# Single-residue changes in an antibody Fv designed against a GntR-type domain

Target, an HTH gntR-type domain-containing protein from Actinomycetes: MIDHEGPTPLYVQVADAVAARINTGELLPNRPIPSENQLVQEYGVARGTARKAIQLLRERGLVITVVGRGTYVAASTDGQAPAH

Starting Fv: VH: EVQLLESGGGLVQPGGSLRLSCAASGFTISKVSMSWVRQAPGKGLEWVSSISGGGGSNYYADSVKGRFTISRDNSKNTLYLQMNSLRAEDTAVYYCARLNVTAVTTVSKEPVWGQGTTVTVSS VL: QAVLTQPASLSASPGASASLTCTLRSGINVGDMDIYWYQQKPGSPPQYLLRYLSDLMKQQGSGVPSRFSGSKDASANAGILLISGLQSEDEADYYCMIWRNMGNVFGGGTKLTVL

Predicted structure:
């Protein structure tokens, strides 16, 4: 649940919410995560916030962006471990 | 009170197999990511494998990929690690752990470790 | 290059402070990473101490004294575990960890000796 009143930046809260859905198995490897627009609607945040959240997930290596296709949960079996 | 209790360690020859178990209490393992982490004698912690919640996606360190299989039995709230083609370098204490937690709400779950079970791979 | 690098050992006196570093590999920005810290005493499993992303986004483990705190040194690209008011019982191995690339990555650990 997003806390719009608390001191934690909204983009971190959105990123953690998506990471939790990966952690629980709701979002599966090689399947899309919600788009920026879907995150805006689902969590009630600005588009810039949704974009920052996706960027944070990418920096953590939990998602990959495929140009022209969207952003996906990182693959589980082959190209991710170990990273170089 | 959250607890993780590993079992199934022992002495095995190279090329052999073992299955480790981890009984969880105080939380439901199917709802979270669960991990195996090992520690060779006198060495540091090394992540081995993780399984996500739900239907579960499995992840492995390169050093064990193809030889180890992580799984769980939700009805027994128990995590497993099937270890095949064991090598001397697999000798370690194996820990069951809940490591991938996020603080989305004001109430956060924290990481939890089991007591460990010892696997010795020796001729 | 290791993803997380910790010095192998560190010594400090009772009552002093110890600053344990966890340096991230070039190409990983410490500011983006939630850094977890664990204490391990001989013969025992690791125990969770705390996690630190920022002063506003951190968590102290249950029962962990406030003399344990987390921070970051952005110029060194490192997470920091500060232990103030060192006690003999703080003598232990300390590990940092991050969740990255769908796996958990640990540092090599620092053996803290309290003289």
């Amino acid at each position: 649940m997003i806390d719009h009143e608390g001191p934690t930046p909204l983009y971190v809260q959105v990123a953690d919410a998506v990471a939790a859905r990966i952690n629980t198995g709701e979002l599966l490897p090689n399947r899309p995560i919600p788009s920026e627009n879907q995150l805006v609607q689902e969590y009630g945040v600005a588009r810039g916030t949704a974009r920052k959240a996706i960027q944070l997930l990418r920096e953590r290596g939990l998602v990959i962006t495929v140009v022209g296709r969207g952003t996906y949960v990182a693959a589980s079996t082959d190209g991710q471990a170990p990273a170089h | 009170e959250v607890q993780l209790l590993e079992s199934g360690g022992g002495l095995v020859q190279p090329g052999g197999s073992l299955r480790l178990s981890c009984a969880a209490s105080g939380f439901t393992i199917s709802k979270v990511s669960m991990s195996w982490v090992r520690q060779a004698p006198g060495k540091g912690l090394e992540w081995v494998s993780s399984i996500s919640g739900g239907g579960g996606s499995n992840y492995y360190a390169d050093s064990v990929k193809g030889r180890f299989t992580i799984s769980r039995d939700n009805s027994k709230n128990t995590l497993y690690l099937q270890m095949n083609s064991l090598r001397a370098e697999d000798t370690a204490v194996y820990y069951c752990a809940r490591l991938n937690v996020t603080a989305v709400t004001t109430v956060s779950k924290e990481p939890v470790w089991g007591q460990g079970t010892t696997v010795t791979v020796s001729s | 290059q290791a993803v997380l690098t910790q010095p192998a050992s560190l010594s400090a006196s009772p009552g002093a402070s110890a600053s344990l570093t966890c340096t991230l590999r070039s190409g990983i920005n410490v500011g983006d990473m939630d850094i977890y810290w664990y204490q391990q005493k001989p013969g025992s499993p690791p125990q969770y101490l705390l996690r630190y992303l920022s002063d506003l986004m951190k968590q102290q483990g249950s029962g962990v004294p406030s003399r344990f705190s987390g921070s970051k040194d952005a110029s060194a690209n490192a997470g920091i575990l500060l232990i103030s008011g060192l006690q003999s019982e703080d003598e232990a191995d300390y590990y940092c960890m991050i969740w990255r690339n769908m796996g958990n990555v640990f540092g090599g650990g620092t053996k803290l000796t309290v003289l």

The modelled site lay across two helical stretches of the target, Val12 to Thr24 and Leu56 to Arg60, and the adjoining loops. In the starting complex, the VH loops gathered around Asn23 and Thr24 and extended to Asp16 and Pro29. VL reached Pro7, Thr8 and Val12 through CDR-L2, and the region around Arg60 and Leu62 through CDR-L1 and CDR-L3.

All structures, and all judgements of whether binding rose, fell or held, were computed rather than measured. Each round changed the working design, the best variant up to that point. Binder residues carry the prefix VH or VL, and unprefixed residues belong to the target. Numbering is sequential along each chain.

## Round 1: VH V104K

VH V104K was tried, and predicted binding dropped sharply. In CDR-H3, VH Val104 had rested against Met1, Asp16 and Ala17, whereas the lysine variant could not be placed reliably on the target. Despite the nearby acid, this spot probably suited a compact nonpolar side chain better than a long, charged one. Valine was retained.

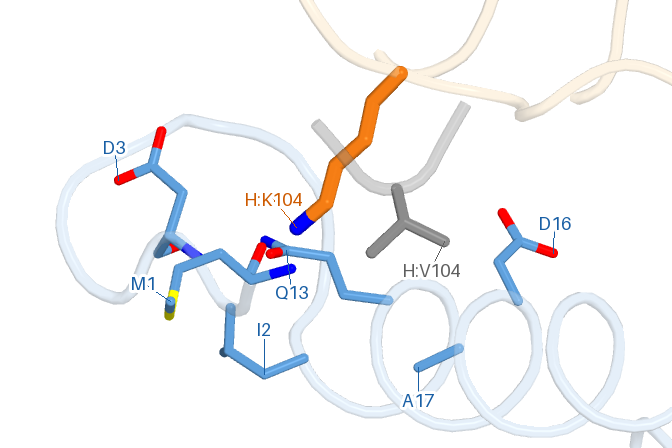
VH V104K overlaid on the earlier pose near Met1, Asp16 and Ala17, with the old side chain gray, the new one orange and target residues blue. In every panel, a dashed line is a polar contact in that particular model; the discussion ignores those that don't recur across predictions.

## Round 2: VL N101W

Carrying VL N101W, the binder was severely impaired in modelled binding, and the change was discarded. VL Asn101 had tied CDR-L3 to Arg60 through a hydrogen bond between backbones. With tryptophan, no dependable binding geometry emerged. The broad, rigid indole may have been hard to accommodate while the main chains stayed close.

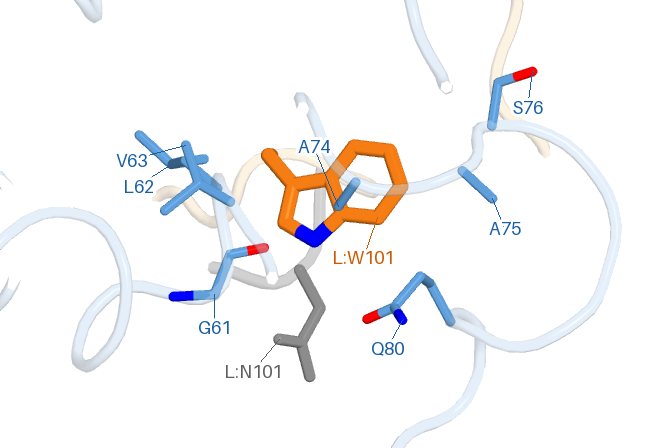
VL N101W overlaid on the earlier pose, with Gly61, Leu62, Ala74 and Ser76.

## Round 3: VH G53E

VH G53E was predicted to weaken binding greatly, so glycine stayed. The backbone of VH Gly53, in CDR-H2, had hydrogen-bonded to that of Asn23, and the glutamate variant had no well-defined bound arrangement. Glycine permits close approach and unusual backbone angles, either of which a side chain could have compromised.

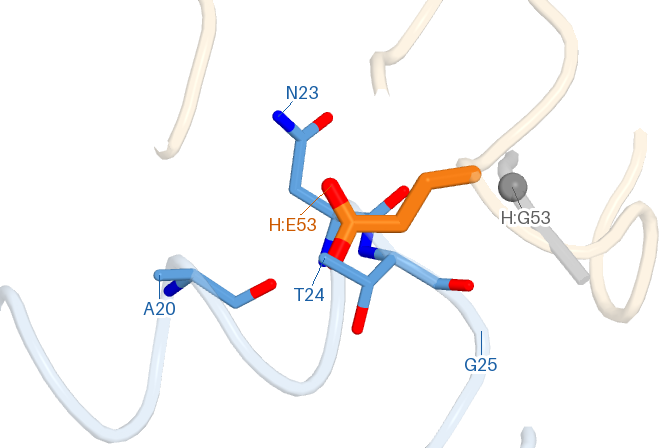
VH G53E overlaid on the earlier pose, beside Ala20, Asn23, Thr24 and Gly25.

## Round 4: VH K31H

The binder with VH K31H was a much weaker predicted hit than the working design and was set aside. VH Lys31, in CDR-H1, had only grazed Thr24, yet histidine left the placement of the Fv uncertain. So marginal a contact did not explain so large a loss.

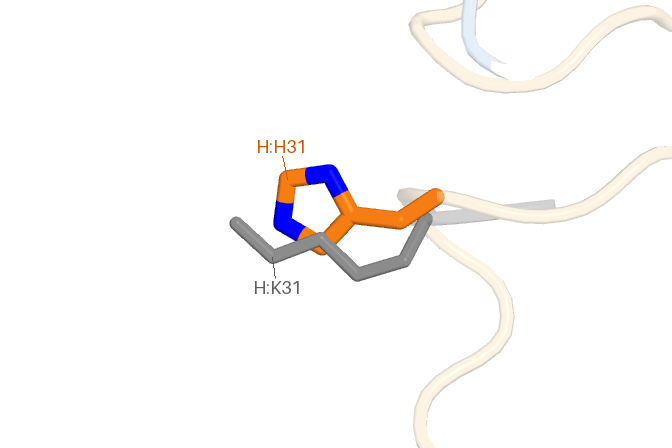
VH K31H overlaid on the earlier pose, with no target residue near enough to be drawn.

## Round 5: VH G54K

With VH G54K introduced, computed affinity rose, and the change entered the working design. This CDR-H2 position made the same backbone hydrogen bond with Thr24 before and after, so it accepted a long side chain without giving up that bond. The contacts offered no clear cause for the gain, although lysine may have stiffened the loop or complemented the charge of nearby Glu26.

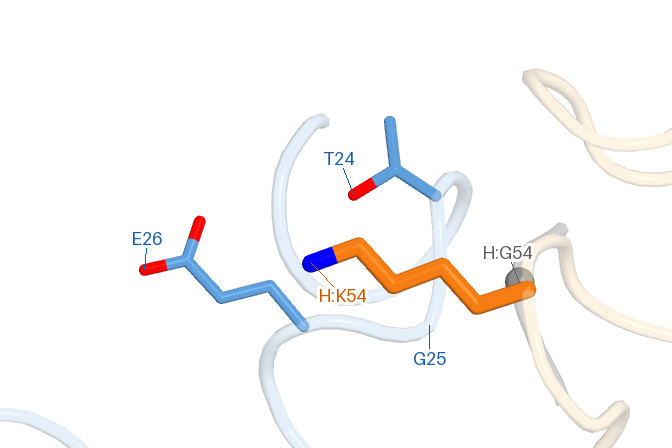
VH G54K beside Thr24, Gly25 and Glu26.

## Round 6: VL W99F

Against the working design, VL W99F was predicted to bind far worse. VL Trp99, in CDR-L3, had spanned Ala19, Asn23 and Leu62, linking both parts of the site. The phenylalanine variant gave no trustworthy complex, suggesting that a smaller ring could not cover the same surface. Tryptophan was kept.

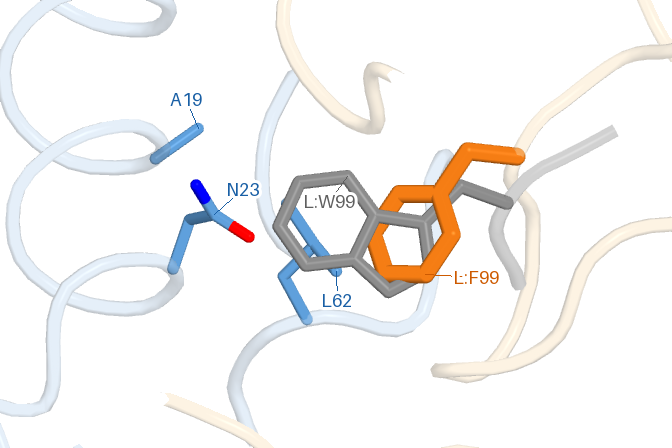
VL W99F with Ala19, Asn23 and Leu62.

## Round 7: VL G103S

When VL G103S was tried, binding rose in the model, and the serine was carried forward alongside VH Lys54. VL Gly103 had made no persistent contact with the target, while serine brushed Thr77. A small polar group at this edge, or a less flexible CDR-L3, may have contributed.

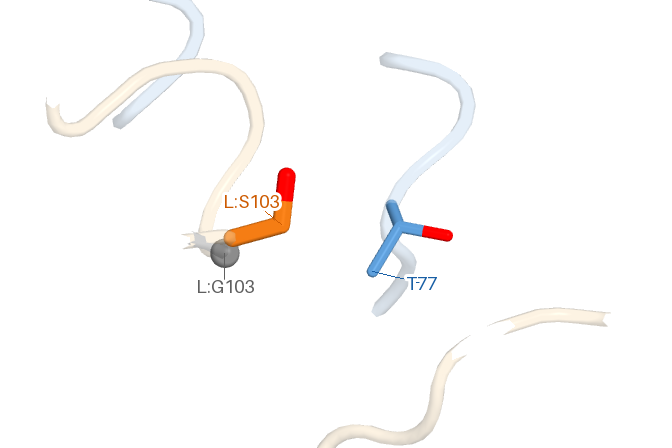
VL G103S next to Thr77.

## Round 8: VL M102F

With VL M102F, predicted binding was greatly impaired, and methionine remained. VL Met102, in CDR-L3, had lain against Leu62 and Ala74. Phenylalanine kept these contacts and added Ile22, while VH Tyr59 reached Ser76. However, VH Ser33 lost its backbone hydrogen bond with Asn23, and VL Trp99 left Ala19. The rigid ring seemed to gain local packing by displacing other parts of the interface.

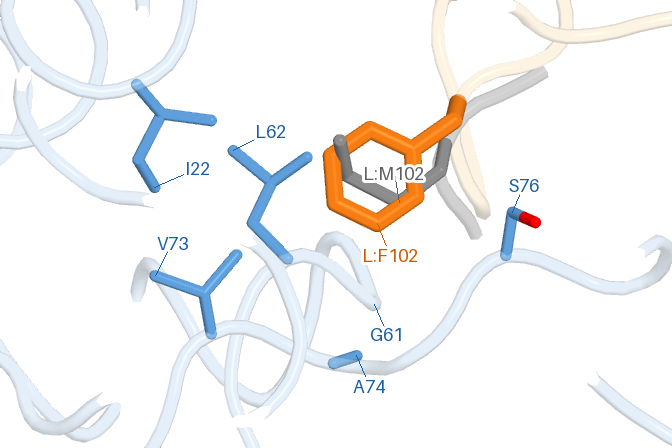
VL M102F among Ile22, Leu62, Ala74 and Ser76.

## Round 9: VH V101Q

VH V101Q weakened computed binding and was not adopted. In CDR-H3, VH Val101 had lightly touched Asn23, whereas glutamine found no lasting partner. VH Val104 also lost contact with Gln13, although VH Tyr59 gained Ser76. The branched valine may have served mainly to hold the loop in shape.

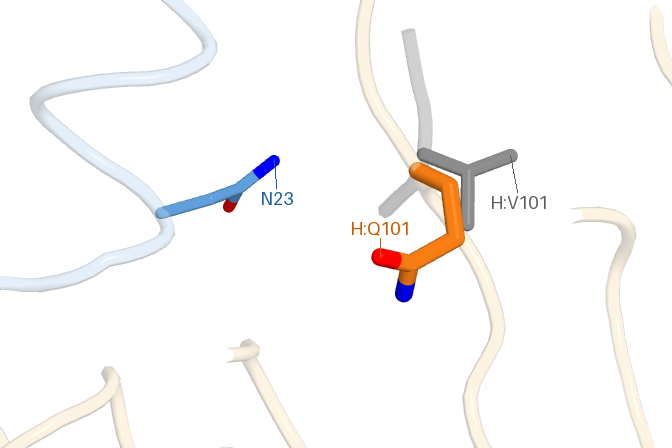
VH V101Q near Asn23.

## Round 10: VL L56S

The VL L56S variant was a weaker predicted hit than the working design, which kept its leucine. Both side chains met Pro7 from CDR-L2, so no change of partner accounted for the loss. Small, polar serine presumably buried less of the nonpolar proline ring.

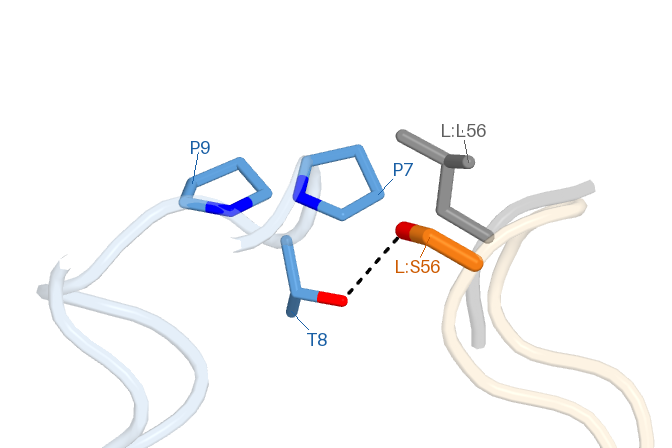
VL L56S beside Pro7, Thr8 and Pro9.

## Round 11: VH Y59F

After VH Y59F was introduced, modelled affinity held about steady, and the working design was left as it was. VH Tyr59, in CDR-H2, had hydrogen-bonded to the backbone of Ala74. Phenylalanine lacked the hydroxyl and instead settled against Pro29, Ala75 and Thr77. Ring packing apparently made up for the missing bond.

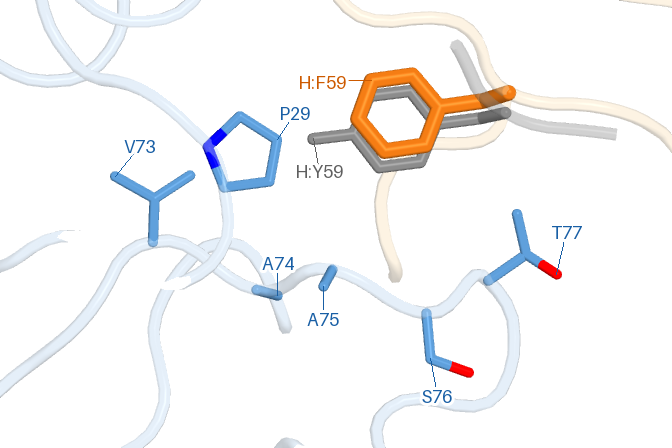
VH Y59F with Pro29, Ala74, Ala75 and Thr77.

## Round 12: VH G56H

Compared with the working design, VH G56H was predicted to bind better, and it was adopted. VH Gly56 had not engaged the target consistently, while histidine just reached Leu28 from CDR-H2. Elsewhere, VL Ser103 sat more firmly against Thr77, and VH Ser33 lost its backbone hydrogen bond with Asn23. The benefit may have come from a small resettling of the Fv as much as from the faint new contact.

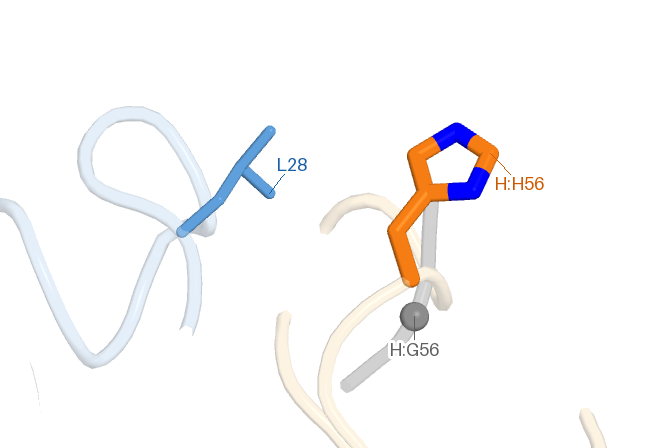
VH G56H near Leu28.

## Round 13: VH S57I

VH S57I was tried next, and predicted binding dropped. In CDR-H2, VH Ser57 had contacted Pro29. Isoleucine contacted Leu28 as well, but VL Ser103 came away from Thr77. The bulkier, branched side chain may have nudged the Fv enough to outweigh its added nonpolar contact. Serine was retained.

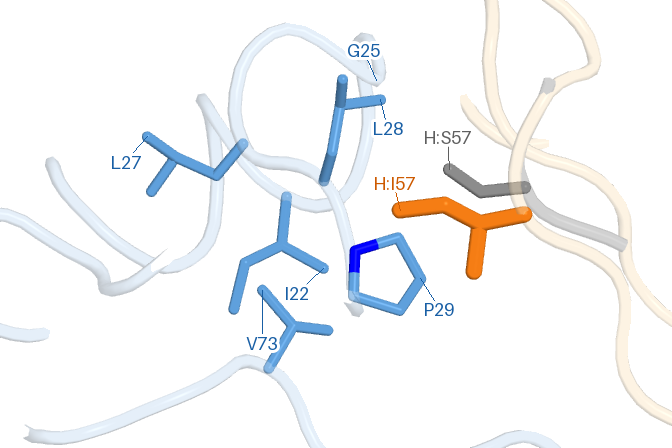
VH S57I with Leu27, Leu28, Pro29 and Val73.

## Round 14: VL M102W

Bearing VL M102W, the binder was heavily impaired in computed binding, and the change was rejected. Where VL Met102 had fitted against Leu62 and Ala74, tryptophan yielded no credible bound structure. Together with the phenylalanine result, this suggested a space that accepted a slim, flexible chain more readily than an aromatic ring.

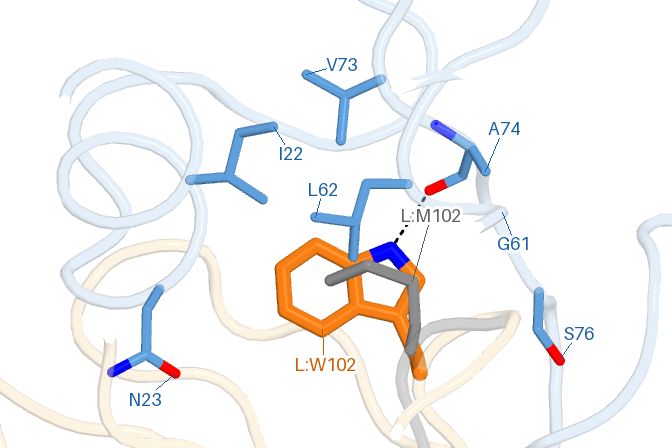
VL M102W among Ile22, Asn23, Leu62 and Ala74.

## Round 15: VH G53K

VH G53K was predicted to weaken binding severely and was not kept. In the working design, VH Gly53 made backbone hydrogen bonds with Asn23 and Thr24, but the lysine variant could not be positioned with any certainty. Because side chains of opposite charge had both fared badly here, space or backbone geometry was the likelier constraint.

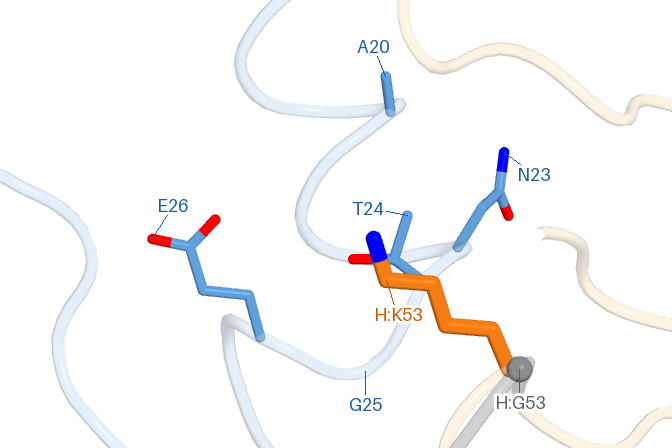
VH G53K overlaid on the earlier pose, beside Ala20, Asn23, Thr24 and Glu26.

## Round 16: VL N101R

The binder with VL N101R was a predicted hit comparable to the working design, so asparagine stayed. Arginine preserved the backbone bond with Arg60 and the packing against Thr77 and Asp78, and added hydrogen bonds to the backbones of the latter residues. VL Met57 gained Pro9, but VH Tyr59 and VL Ser103 lost Thr77, and these shifts appeared to cancel. Tolerance of a long, flexible chain implied that the difficulty with tryptophan had been its shape.

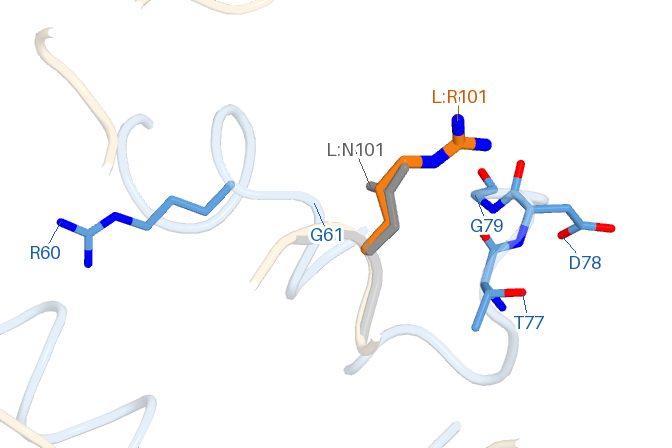
VL N101R with Arg60, Gly61, Thr77 and Asp78.

## Round 17: VH Y59S

With VH Y59S in place, computed affinity fell steeply, and tyrosine was kept. VH Tyr59 had bonded to the Ala74 backbone and lain against Ala75 and Thr77, whereas serine held no stable contact. VH Trp47, VL Asn101 and VL Ser103 all lost Thr77, though VL Met102 gained Ile22. Since phenylalanine had been tolerated, the ring probably steadied this target loop against both chains.

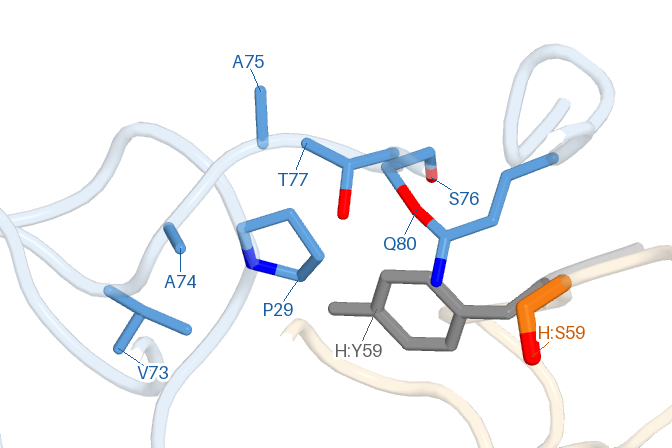
VH Y59S with Pro29, Ala74, Ala75 and Thr77.

## The resulting design

The best design combined VH G54K, VH G56H and VL G103S. It was predicted to bind far better than the starting Fv, and its interface was modelled with confidence.

Final Fv: VH: EVQLLESGGGLVQPGGSLRLSCAASGFTISKVSMSWVRQAPGKGLEWVSSISGKGHSNYYADSVKGRFTISRDNSKNTLYLQMNSLRAEDTAVYYCARLNVTAVTTVSKEPVWGQGTTVTVSS VL: QAVLTQPASLSASPGASASLTCTLRSGINVGDMDIYWYQQKPGSPPQYLLRYLSDLMKQQGSGVPSRFSGSKDASANAGILLISGLQSEDEADYYCMIWRNMSNVFGGGTKLTVL

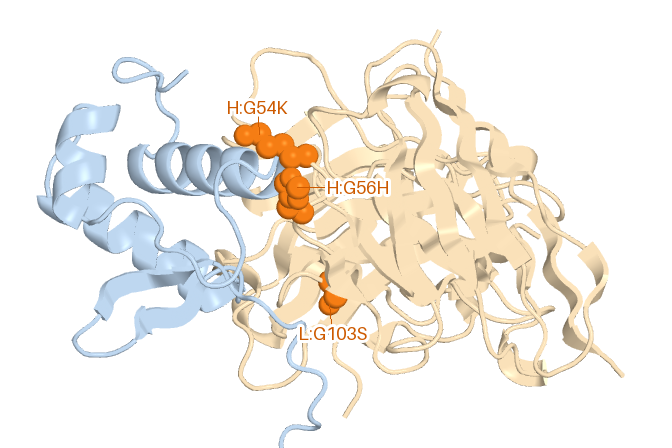
The whole final complex, with the target pale blue, the binder pale orange and the side chains that differ from the start as orange spheres.

## What the target asked of a binder

At the helix end formed by Asn23 and Thr24, the predictions favored backbone pairing with CDR-H2 and a glycine at VH 53. Around Leu62, they favored a broad tryptophan at VL 99 and a flexible methionine at VL 102. The loop from Ala74 to Asp78 was best served by an aromatic ring at VH 59, with or without a hydroxyl, and by asparagine or arginine at VL 101, whose backbone paired with Arg60. Aliphatic side chains were preferred to the polar replacements tried at VH 101, VH 104 and VL 56.

The predicted gains all came from replacing glycines that apparently had room to spare: lysine at VH 54, histidine at VH 56 and serine at VL 103. The predictions disfavored charged side chains at VH 53, aromatics at VL 102, tryptophan at VL 101, isoleucine at VH 57, a smaller ring at VL 99 and loss of the ring at VH 59. Histidine in place of VH Lys31 was also costly, for unclear reasons. Overall, they favored additions that left the central packing intact, and extra contacts alone did not ensure better modelled binding.